Biochemist: Which surface of the target, replication protein A3 from Timema, does this 74-residue minibinder cover?

The target sequence is: MGSMDNSEIVSEPRMRVNGRHLAQFIGKPISIIGEVIKVNPNGMSLEISAVDDQRVIVNLTQPLDEPLFGLIEVRGKAHAKNIIVCDHYLVFPPEFQNSFDKTAYNNTIILLHAFANPFSV

The starting binder is: SKEELEKELKKLGKNEDAIEAFLYKKILEAQGLGKKERKQLREEYEKGDEKKLKKFFTEDEIKVVMKVIEEDAQ

The two are predicted to dock like this:
């Protein structure tokens, strides 16, 4: 049981973001909620409209094997100001989508980041 | 509104744990998880069923979310 005492890697926490925040999080793990706008015919990418109406390209690591539509949460890494490399996504159940308050969510995430950075607006 | 949220946050001062809990309560509410839905999540959690919580939240977030839903029980 020798040299395992330095093998713990502190992973960066996954931060909830809106589209407006992606540029600050390039290379970092994030979570974003948006509505699917279109899926590339090759099944390897899709586009969402985030809760702040920013259009975001989502690159997948495996092809989609079923149609994807509606409200989703994408978990991955920000690759560019408008591109995410997806690790995992969640499709919200229909009853959840009907109760989702897009404006409230957007405002709350803006404030979450303002708390973490008191000079943000 | 954002202005109403900022007013409530100011009441919490610099209490970072209270601010985080307040914002996560608002996240839960925006996702359609109001008081009734949070009660159901609490009851499921007390029975050892964390499937819905783990589906929507990371492990770090679940700690904060559970604080919020336990406060509902008072």
């Amino acid at each position: 049981m020798g040299s395992m005492d330095n093998s713990e890697i502190v992973s960066e926490p996954r931060m909830r973001v809106n589209g407006r925040h992606l540029a600050q999080f390039i290379g970092k793990p994030i979570s974003i909620i948006g509505e699917v706008i279109k899926v590339n015919p090759n099944g390897m990418s899709l586009e969402i409209s985030a809760v702040d109406d920013q259009r975001v390209i989502v690159n997948l690591t495996q092809p989609l094997d079923e149609p994807l539509f509606g409200l989703i949460e994408v978990r991955g890494k920000a690759h560019a100001k408008n591109i995410i490399v997806c690790d995992h996504y969640l499709v919200f159940p229909p009853e959840f989508q009907n109760s989702f308050d897009k404006t409230a969510y957007n405002n709350t995430i803006i404030l979450l980041h303002a708390f973490a950075n008191p000079f943000s607006v | 509104s954002k202005e109403e949220l900022e007013k409530e946050l100011k009441k919490l001062g610099k209490n970072e744990d209270a601010i985080e809990a307040f914002l996560y309560k608002k996240i839960l509410e925006a996702q359609g998880l109001g008081k009734k839905e949070r009660k159901q999540l609490r009851e499921e959690y007390e029975k050892g069923d964390e499937k819905k919580l783990k589906k929507f939240f990371t492990e770090d977030e679940i700690k904060v979310v559970m604080k919020v839903i336990e406060e509902d029980a008072q």

Structural biologist: It covers a largely nonpolar helical face carrying target Thr108, Leu111 and Leu112, an aromatic patch around target Phe96, and a basic edge at target Arg16 and Arg75. All the structures and binding outcomes here are computed predictions, not measurements.

Biochemist: Binder Lys2 rests against target Asn107 and Leu111, while binder Ala21 has no steady contact. Where does Lys2Leu/Ala21Leu stand relative to the start?

Structural biologist: Ahead in predicted binding, so both changes carry forward. Leu2 keeps the same partners, and Leu21 still has no lasting contact. Leucine plausibly suits target Leu111, and the other change may help the fold, but neither can be credited alone.

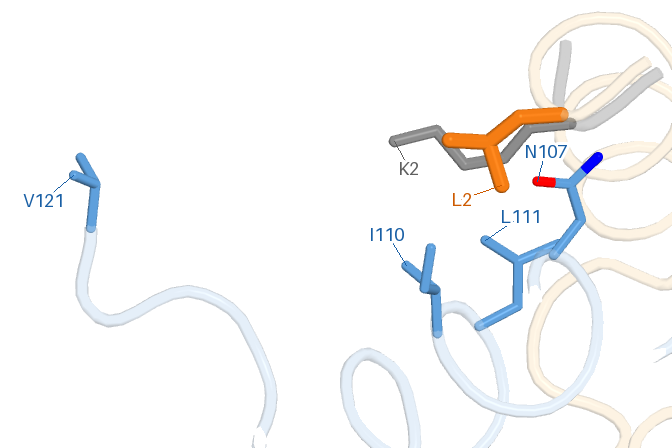
Lys2Leu, with the old side chain gray, the new one orange, and target Asn107, Ile110, Leu111 and Val121 blue. Only one of the repeated predictions is pictured each time, with dashes for its possible hydrogen bonds; the text follows the consensus of the predictions, so the two can differ.

Biochemist: Would Leu2His, replacing that leucine against target Asn107 and Leu111, be worth keeping?

Structural biologist: No, predicted binding declines. Histidine only grazes those residues, and binder Glu6 loses its packing against target Leu111. A polar ring probably covers this spot less well.

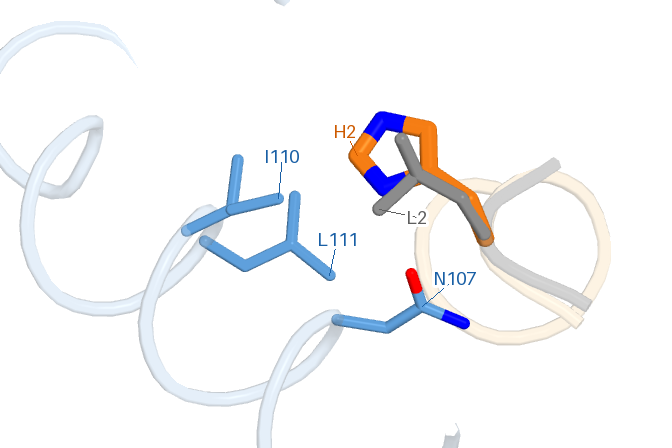
Leu2His beside target Asn107, Ile110 and Leu111.

Biochemist: Binder Gly32, in a loop, brushes target Phe96 and Ser99. Does Gly32His improve binding, or is it a liability?

Structural biologist: It's a predicted liability, even though histidine settles against target Ser99. The contacts don't explain the loss; perhaps the loop needs glycine's backbone freedom.

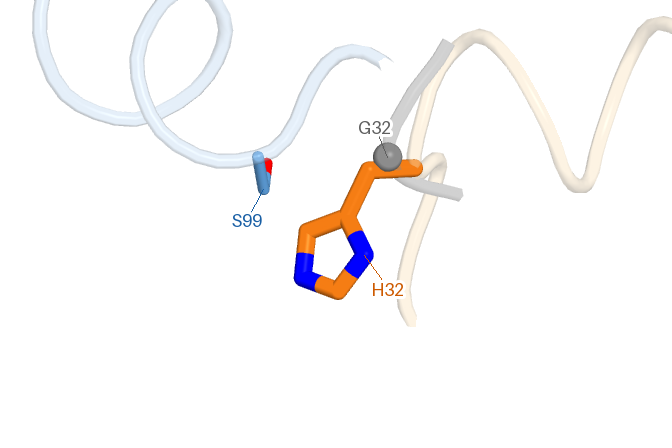
Gly32His beside target Ser99.

Biochemist: Leu23, in the binder's second helix, nestles among target Thr108, Leu111 and Leu112. Would Leu23Ser outcompete the best design so far?

Structural biologist: No, it is expected to lose by a wide margin. Serine hardly reaches target Thr108 and Leu112, and binder Ile19 comes off target Phe115. A small polar group likely leaves this greasy patch unfilled.

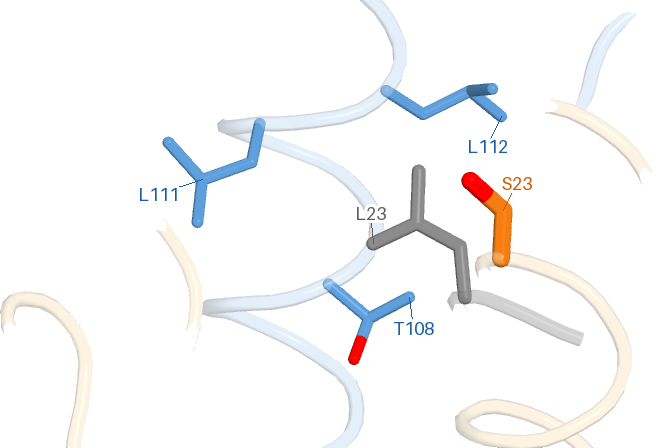
Leu23Ser with target Thr108, Leu111 and Leu112.

Biochemist: Glu20, in the same helix, has no steady target contact. Is the Glu20Ile mutant a tighter or a looser binder?

Structural biologist: Tighter, as modelled, and the change is kept. Isoleucine gains no steady contact here, so the cause is unclear. Removing a charge near a nonpolar surface may help.

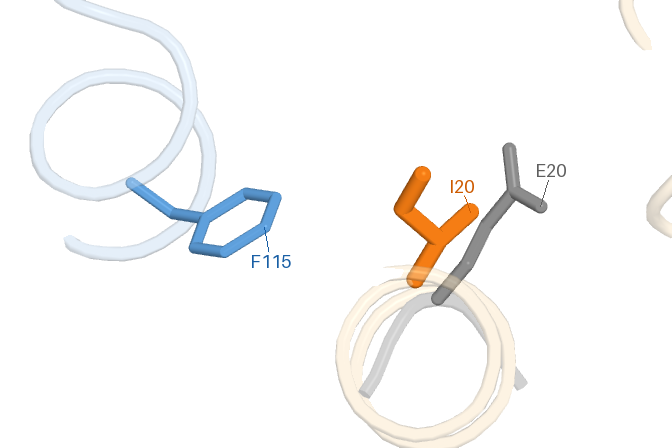
Glu20Ile near target Phe115.

Biochemist: Binder Leu5 touches target Asn107 and Leu111, and binder Leu23 meets target Thr108, Leu111 and Leu112. Where does Leu5His/Leu23Phe stand?

Structural biologist: Far behind the best design so far, by prediction. His5 only skims target Leu111. Phe23 retains leucine's partners, but binder Ile27 loses target Thr108 and Ile109 while gaining Tyr105. Polarity at position 5, crowding at 23, or both could be responsible.

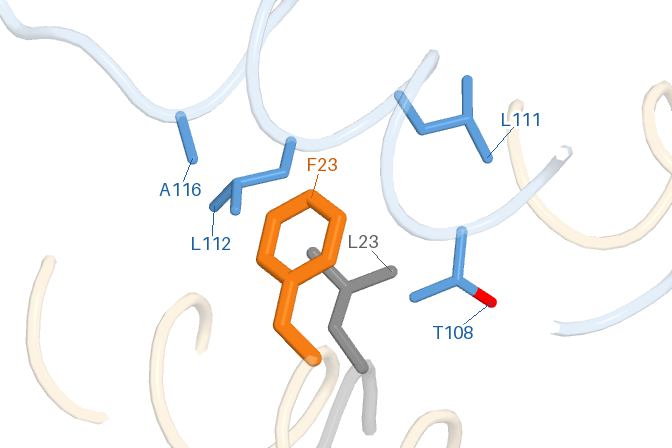
Leu23Phe with target Thr108, Leu111, Leu112 and Ala116.

Biochemist: Binder Ala30, late in the second helix, lies against target Ala104 and Tyr105 and hydrogen-bonds, backbone to backbone, with target Asp101. Is Ala30Arg worth adopting?

Structural biologist: No, predicted binding falls sharply. The mutant cannot be placed reliably on the target, so its contacts are unknown. Arginine is probably too large for the space.

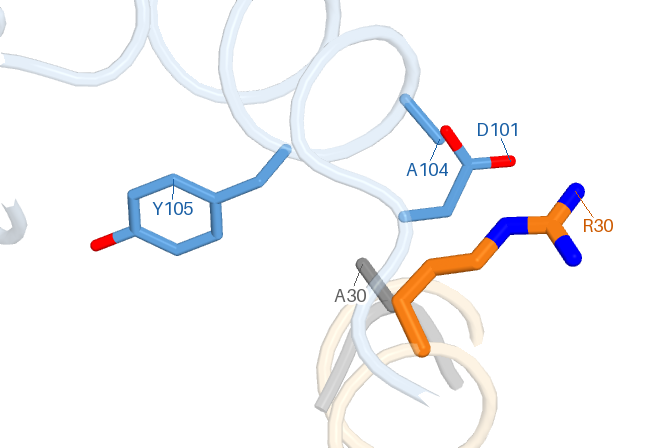
Ala30Arg with target Asp101, Ala104 and Tyr105.

Biochemist: Next door, binder Gln31 leans on target Phe100. Does Gln31Leu help or hurt?

Structural biologist: Neither; it's predicted to be neutral, so glutamine stays. Leucine meets target Phe92 instead. The second helix gains contact with target Val121, while binder Phe56 loses target Arg16 and Phe92, so gains and losses may cancel.

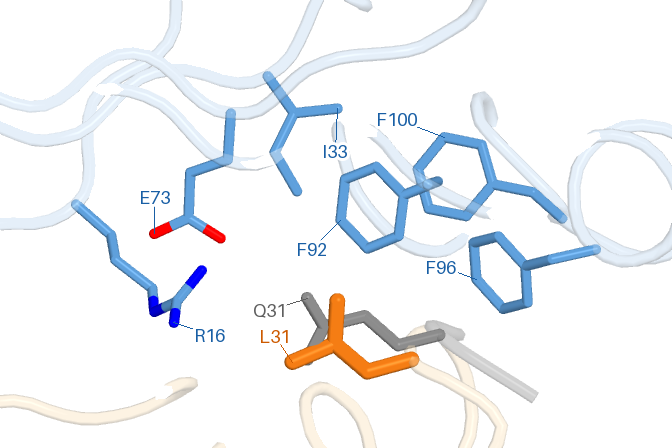
Gln31Leu among target residues including Phe92, Phe96 and Phe100.

Biochemist: Back at binder Ala30, against target Asp101, Ala104 and Tyr105, would Ala30Asn outcompete the best design so far?

Structural biologist: No, the prediction is that it would lose. Asparagine contacts target Phe100 and bonds to the backbone of target Asp101, but alanine's backbone bond and packing are gone. The larger side chain seems to prevent the same close fit.

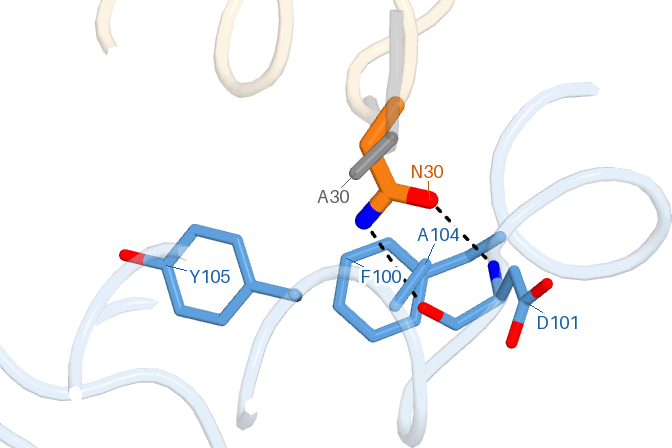
Ala30Asn with target Phe100, Asp101, Ala104 and Tyr105.

Biochemist: Ser1, at the binder's tip, just grazes target Asn107. Is Ser1Asn tighter or looser?

Structural biologist: Neither; computed affinity is about the same, and serine stays. Asparagine makes the same glancing contact, suggesting that this end contributes little.

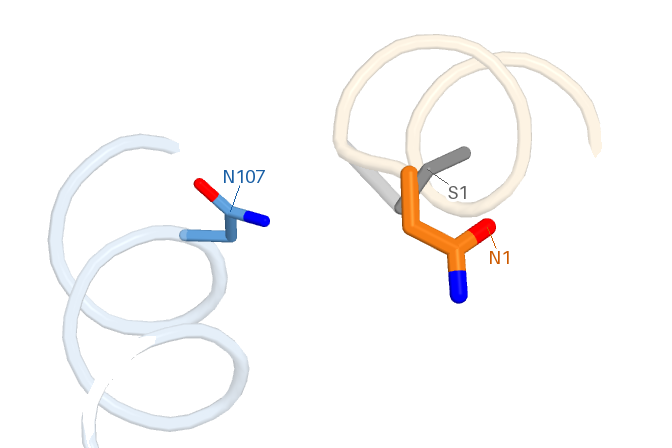
Ser1Asn near target Asn107.

Biochemist: Lys55, in the binder's fourth helix, touches target Leu90, and its backbone bonds to target Arg75. Where does Lys55Met stand?

Structural biologist: Ahead in predicted binding, so it joins the design. Methionine trades those contacts for target Pro93, and binder Phe56 also loses its bond to target Arg75. Farther off, binder Asp17 and Ile20 gain target Val121, and binder Leu23 gains target Phe115. A flexible nonpolar chain suits a proline ring, and it may let the whole binder settle better.

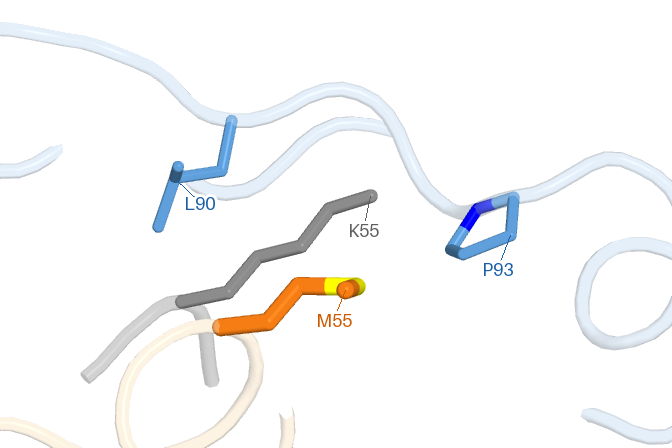
Lys55Met with target Leu90 and Pro93.

Biochemist: Binder Phe56 sits against target Phe92 and Phe96, its backbone bonded to target Arg16, and binder Thr58 touches target Arg75. Would Phe56Asp/Thr58Gln be worth keeping?

Structural biologist: No, modelled binding declines. The Asp56 backbone bonds to target Arg75 and Gln58 bonds to target Arg14, but the aromatic packing disappears, and binder Leu33 and Lys52 also leave target Phe96. The new polar contacts probably cannot repay that loss, though the two changes aren't separated.

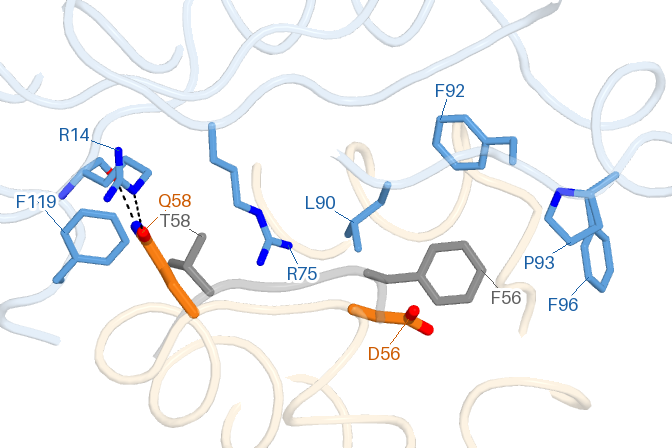
Phe56Asp/Thr58Gln with target residues including Arg14, Arg75, Phe92 and Phe96.

Biochemist: Binder Glu6 now scarcely reaches target Leu111, and binder Phe57, in a loop, brushes target Arg16 and Arg75. Is Glu6Trp/Phe57Glu an improvement or a liability?

Structural biologist: A large predicted liability. Trp6 covers target Leu111, and Glu57 forms salt bridges with target Arg14 and Arg75. Yet binder Met55 loses target Pro93, and binder Phe56 loses target Arg16 and Phe96. Phe57 may hold its neighbours in place, but the tryptophan could also be at fault.

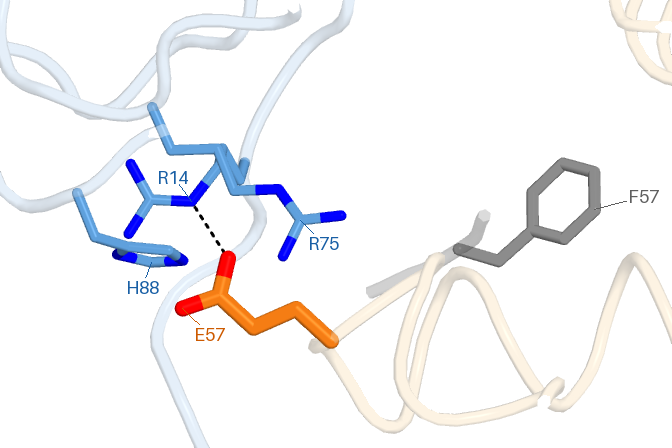
Phe57Glu, with the old binder laid onto the new pose, near target Arg14, Arg75 and His88.

Biochemist: Binder Gln31 still rests on target Phe100. Would Gln31Ile outcompete the best design so far?

Structural biologist: Plausibly not; they are predicted to be evenly matched, so glutamine remains. Isoleucine contacts target Tyr105, and the backbones of binder Met55 and Phe56 bond to target Arg75, while binder Ile27 loses target Arg16. Like leucine, it seems merely to exchange contacts.

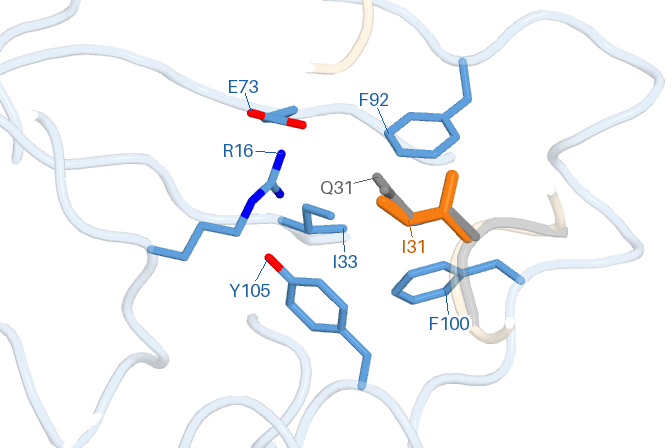
Gln31Ile among target residues including Phe92, Phe100 and Tyr105.

Biochemist: Val64, in the binder's fifth helix, contacts target Phe119 and Val121. Does Val64Phe bind more tightly or more loosely?

Structural biologist: Neither; expected affinity is about level, and valine stays. The ring meets target Pro118 and Phe119, while target Phe115 gains partners in the binder's first helix and loses some in its second. This end of the target appears to accommodate bulk without rewarding it.

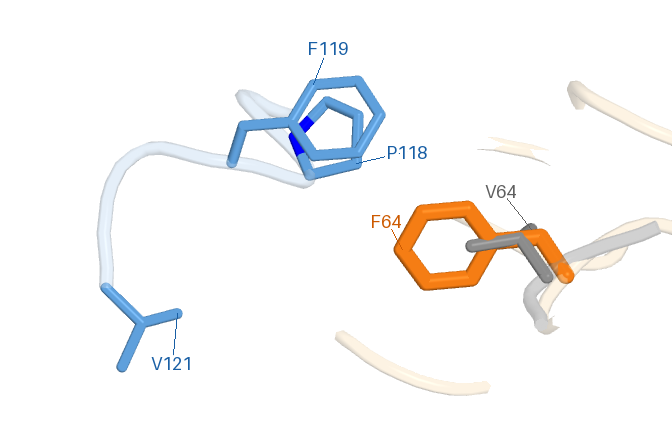
Val64Phe with target Pro118, Phe119 and Val121.

Biochemist: Where does Ala30Val stand, replacing the alanine that meets target Asp101, Ala104 and Tyr105?

Structural biologist: Behind the best design so far in predicted binding. Valine touches target Phe100, Ala104 and Tyr105, but the backbone bond to target Asp101 is lost, and binder Lys26 leaves target Thr108. Even modest nonpolar bulk probably displaces the helix.

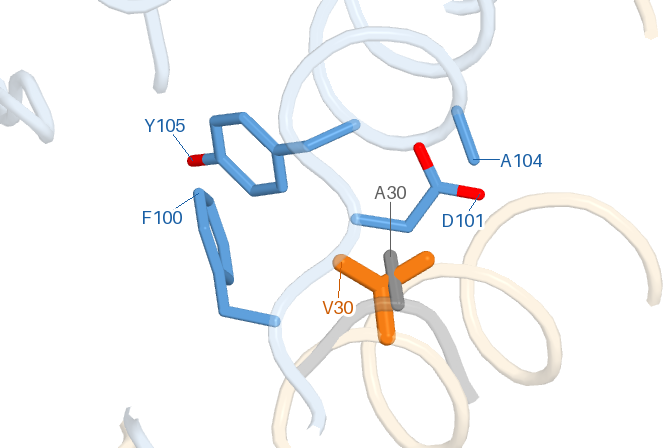
Ala30Val with target Phe100, Asp101, Ala104 and Tyr105.

Biochemist: Leu2Lys/Ala30Lys replaces that same alanine and the binder leucine against target Asn107 and Leu111. Would it be worth adopting?

Structural biologist: No, computed binding drops steeply. Lys2 only grazes target Asn107, and Lys30 contacts target Phe100 and Tyr105 without the backbone bond. Both losses fit the earlier mutants, though their shares are unknown.

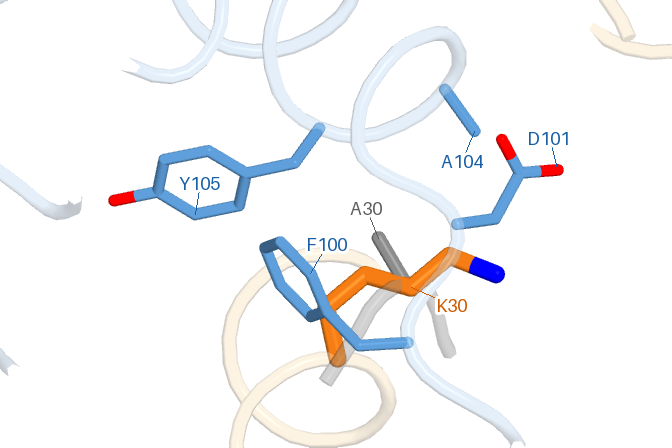
Ala30Lys with target Phe100, Asp101, Ala104 and Tyr105.

Biochemist: Which design is best overall?

Structural biologist: The one carrying Lys2Leu/Glu20Ile/Ala21Leu/Lys55Met. It is predicted to bind far better than the start, and its interface is modelled with confidence.

Its sequence is: SLEELEKELKKLGKNEDAIILFLYKKILEAQGLGKKERKQLREEYEKGDEKKLKMFFTEDEIKVVMKVIEEDAQ

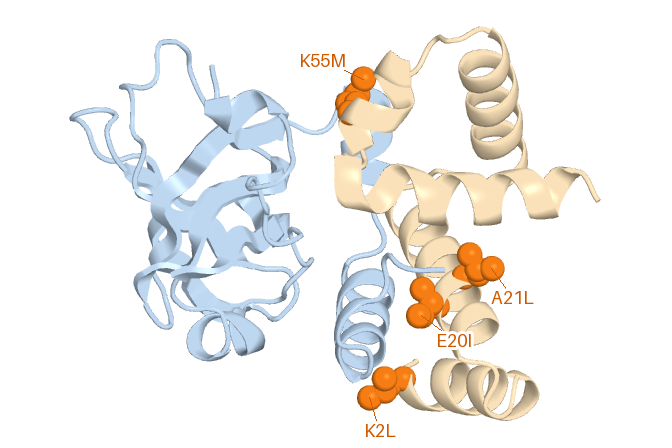
The whole final complex, with the target pale blue, the binder pale orange and the side chains that differ from the start as orange spheres.

Biochemist: So what does this target want from a binder?

Structural biologist: The predictions favor nonpolar cover for the target helix from Asn107 to Leu112, supplied by binder Leu2, Leu5, Leu23 and Ile27. They favor isoleucine over glutamate at binder position 20, which ends up against target Phe115, Pro118 and Val121. At binder position 30, alanine beats every replacement tried, probably because its small size lets the backbone reach target Asp101.

Across the site, they favor binder Met55 on target Pro93 and binder Phe56 on target Phe92 and Phe96, with binder Glu61 retaining a salt bridge to target Arg16. Binder positions 1, 31 and 64 tolerate the changes tried without benefit.

The predictions argue against histidine at binder position 2 or 32, serine at 23, and added bulk at 30. Less certainly, since the evidence comes from paired changes, they also discourage trading binder Phe56 or Phe57 for acidic residues, even when new bonds to the target's arginines appear.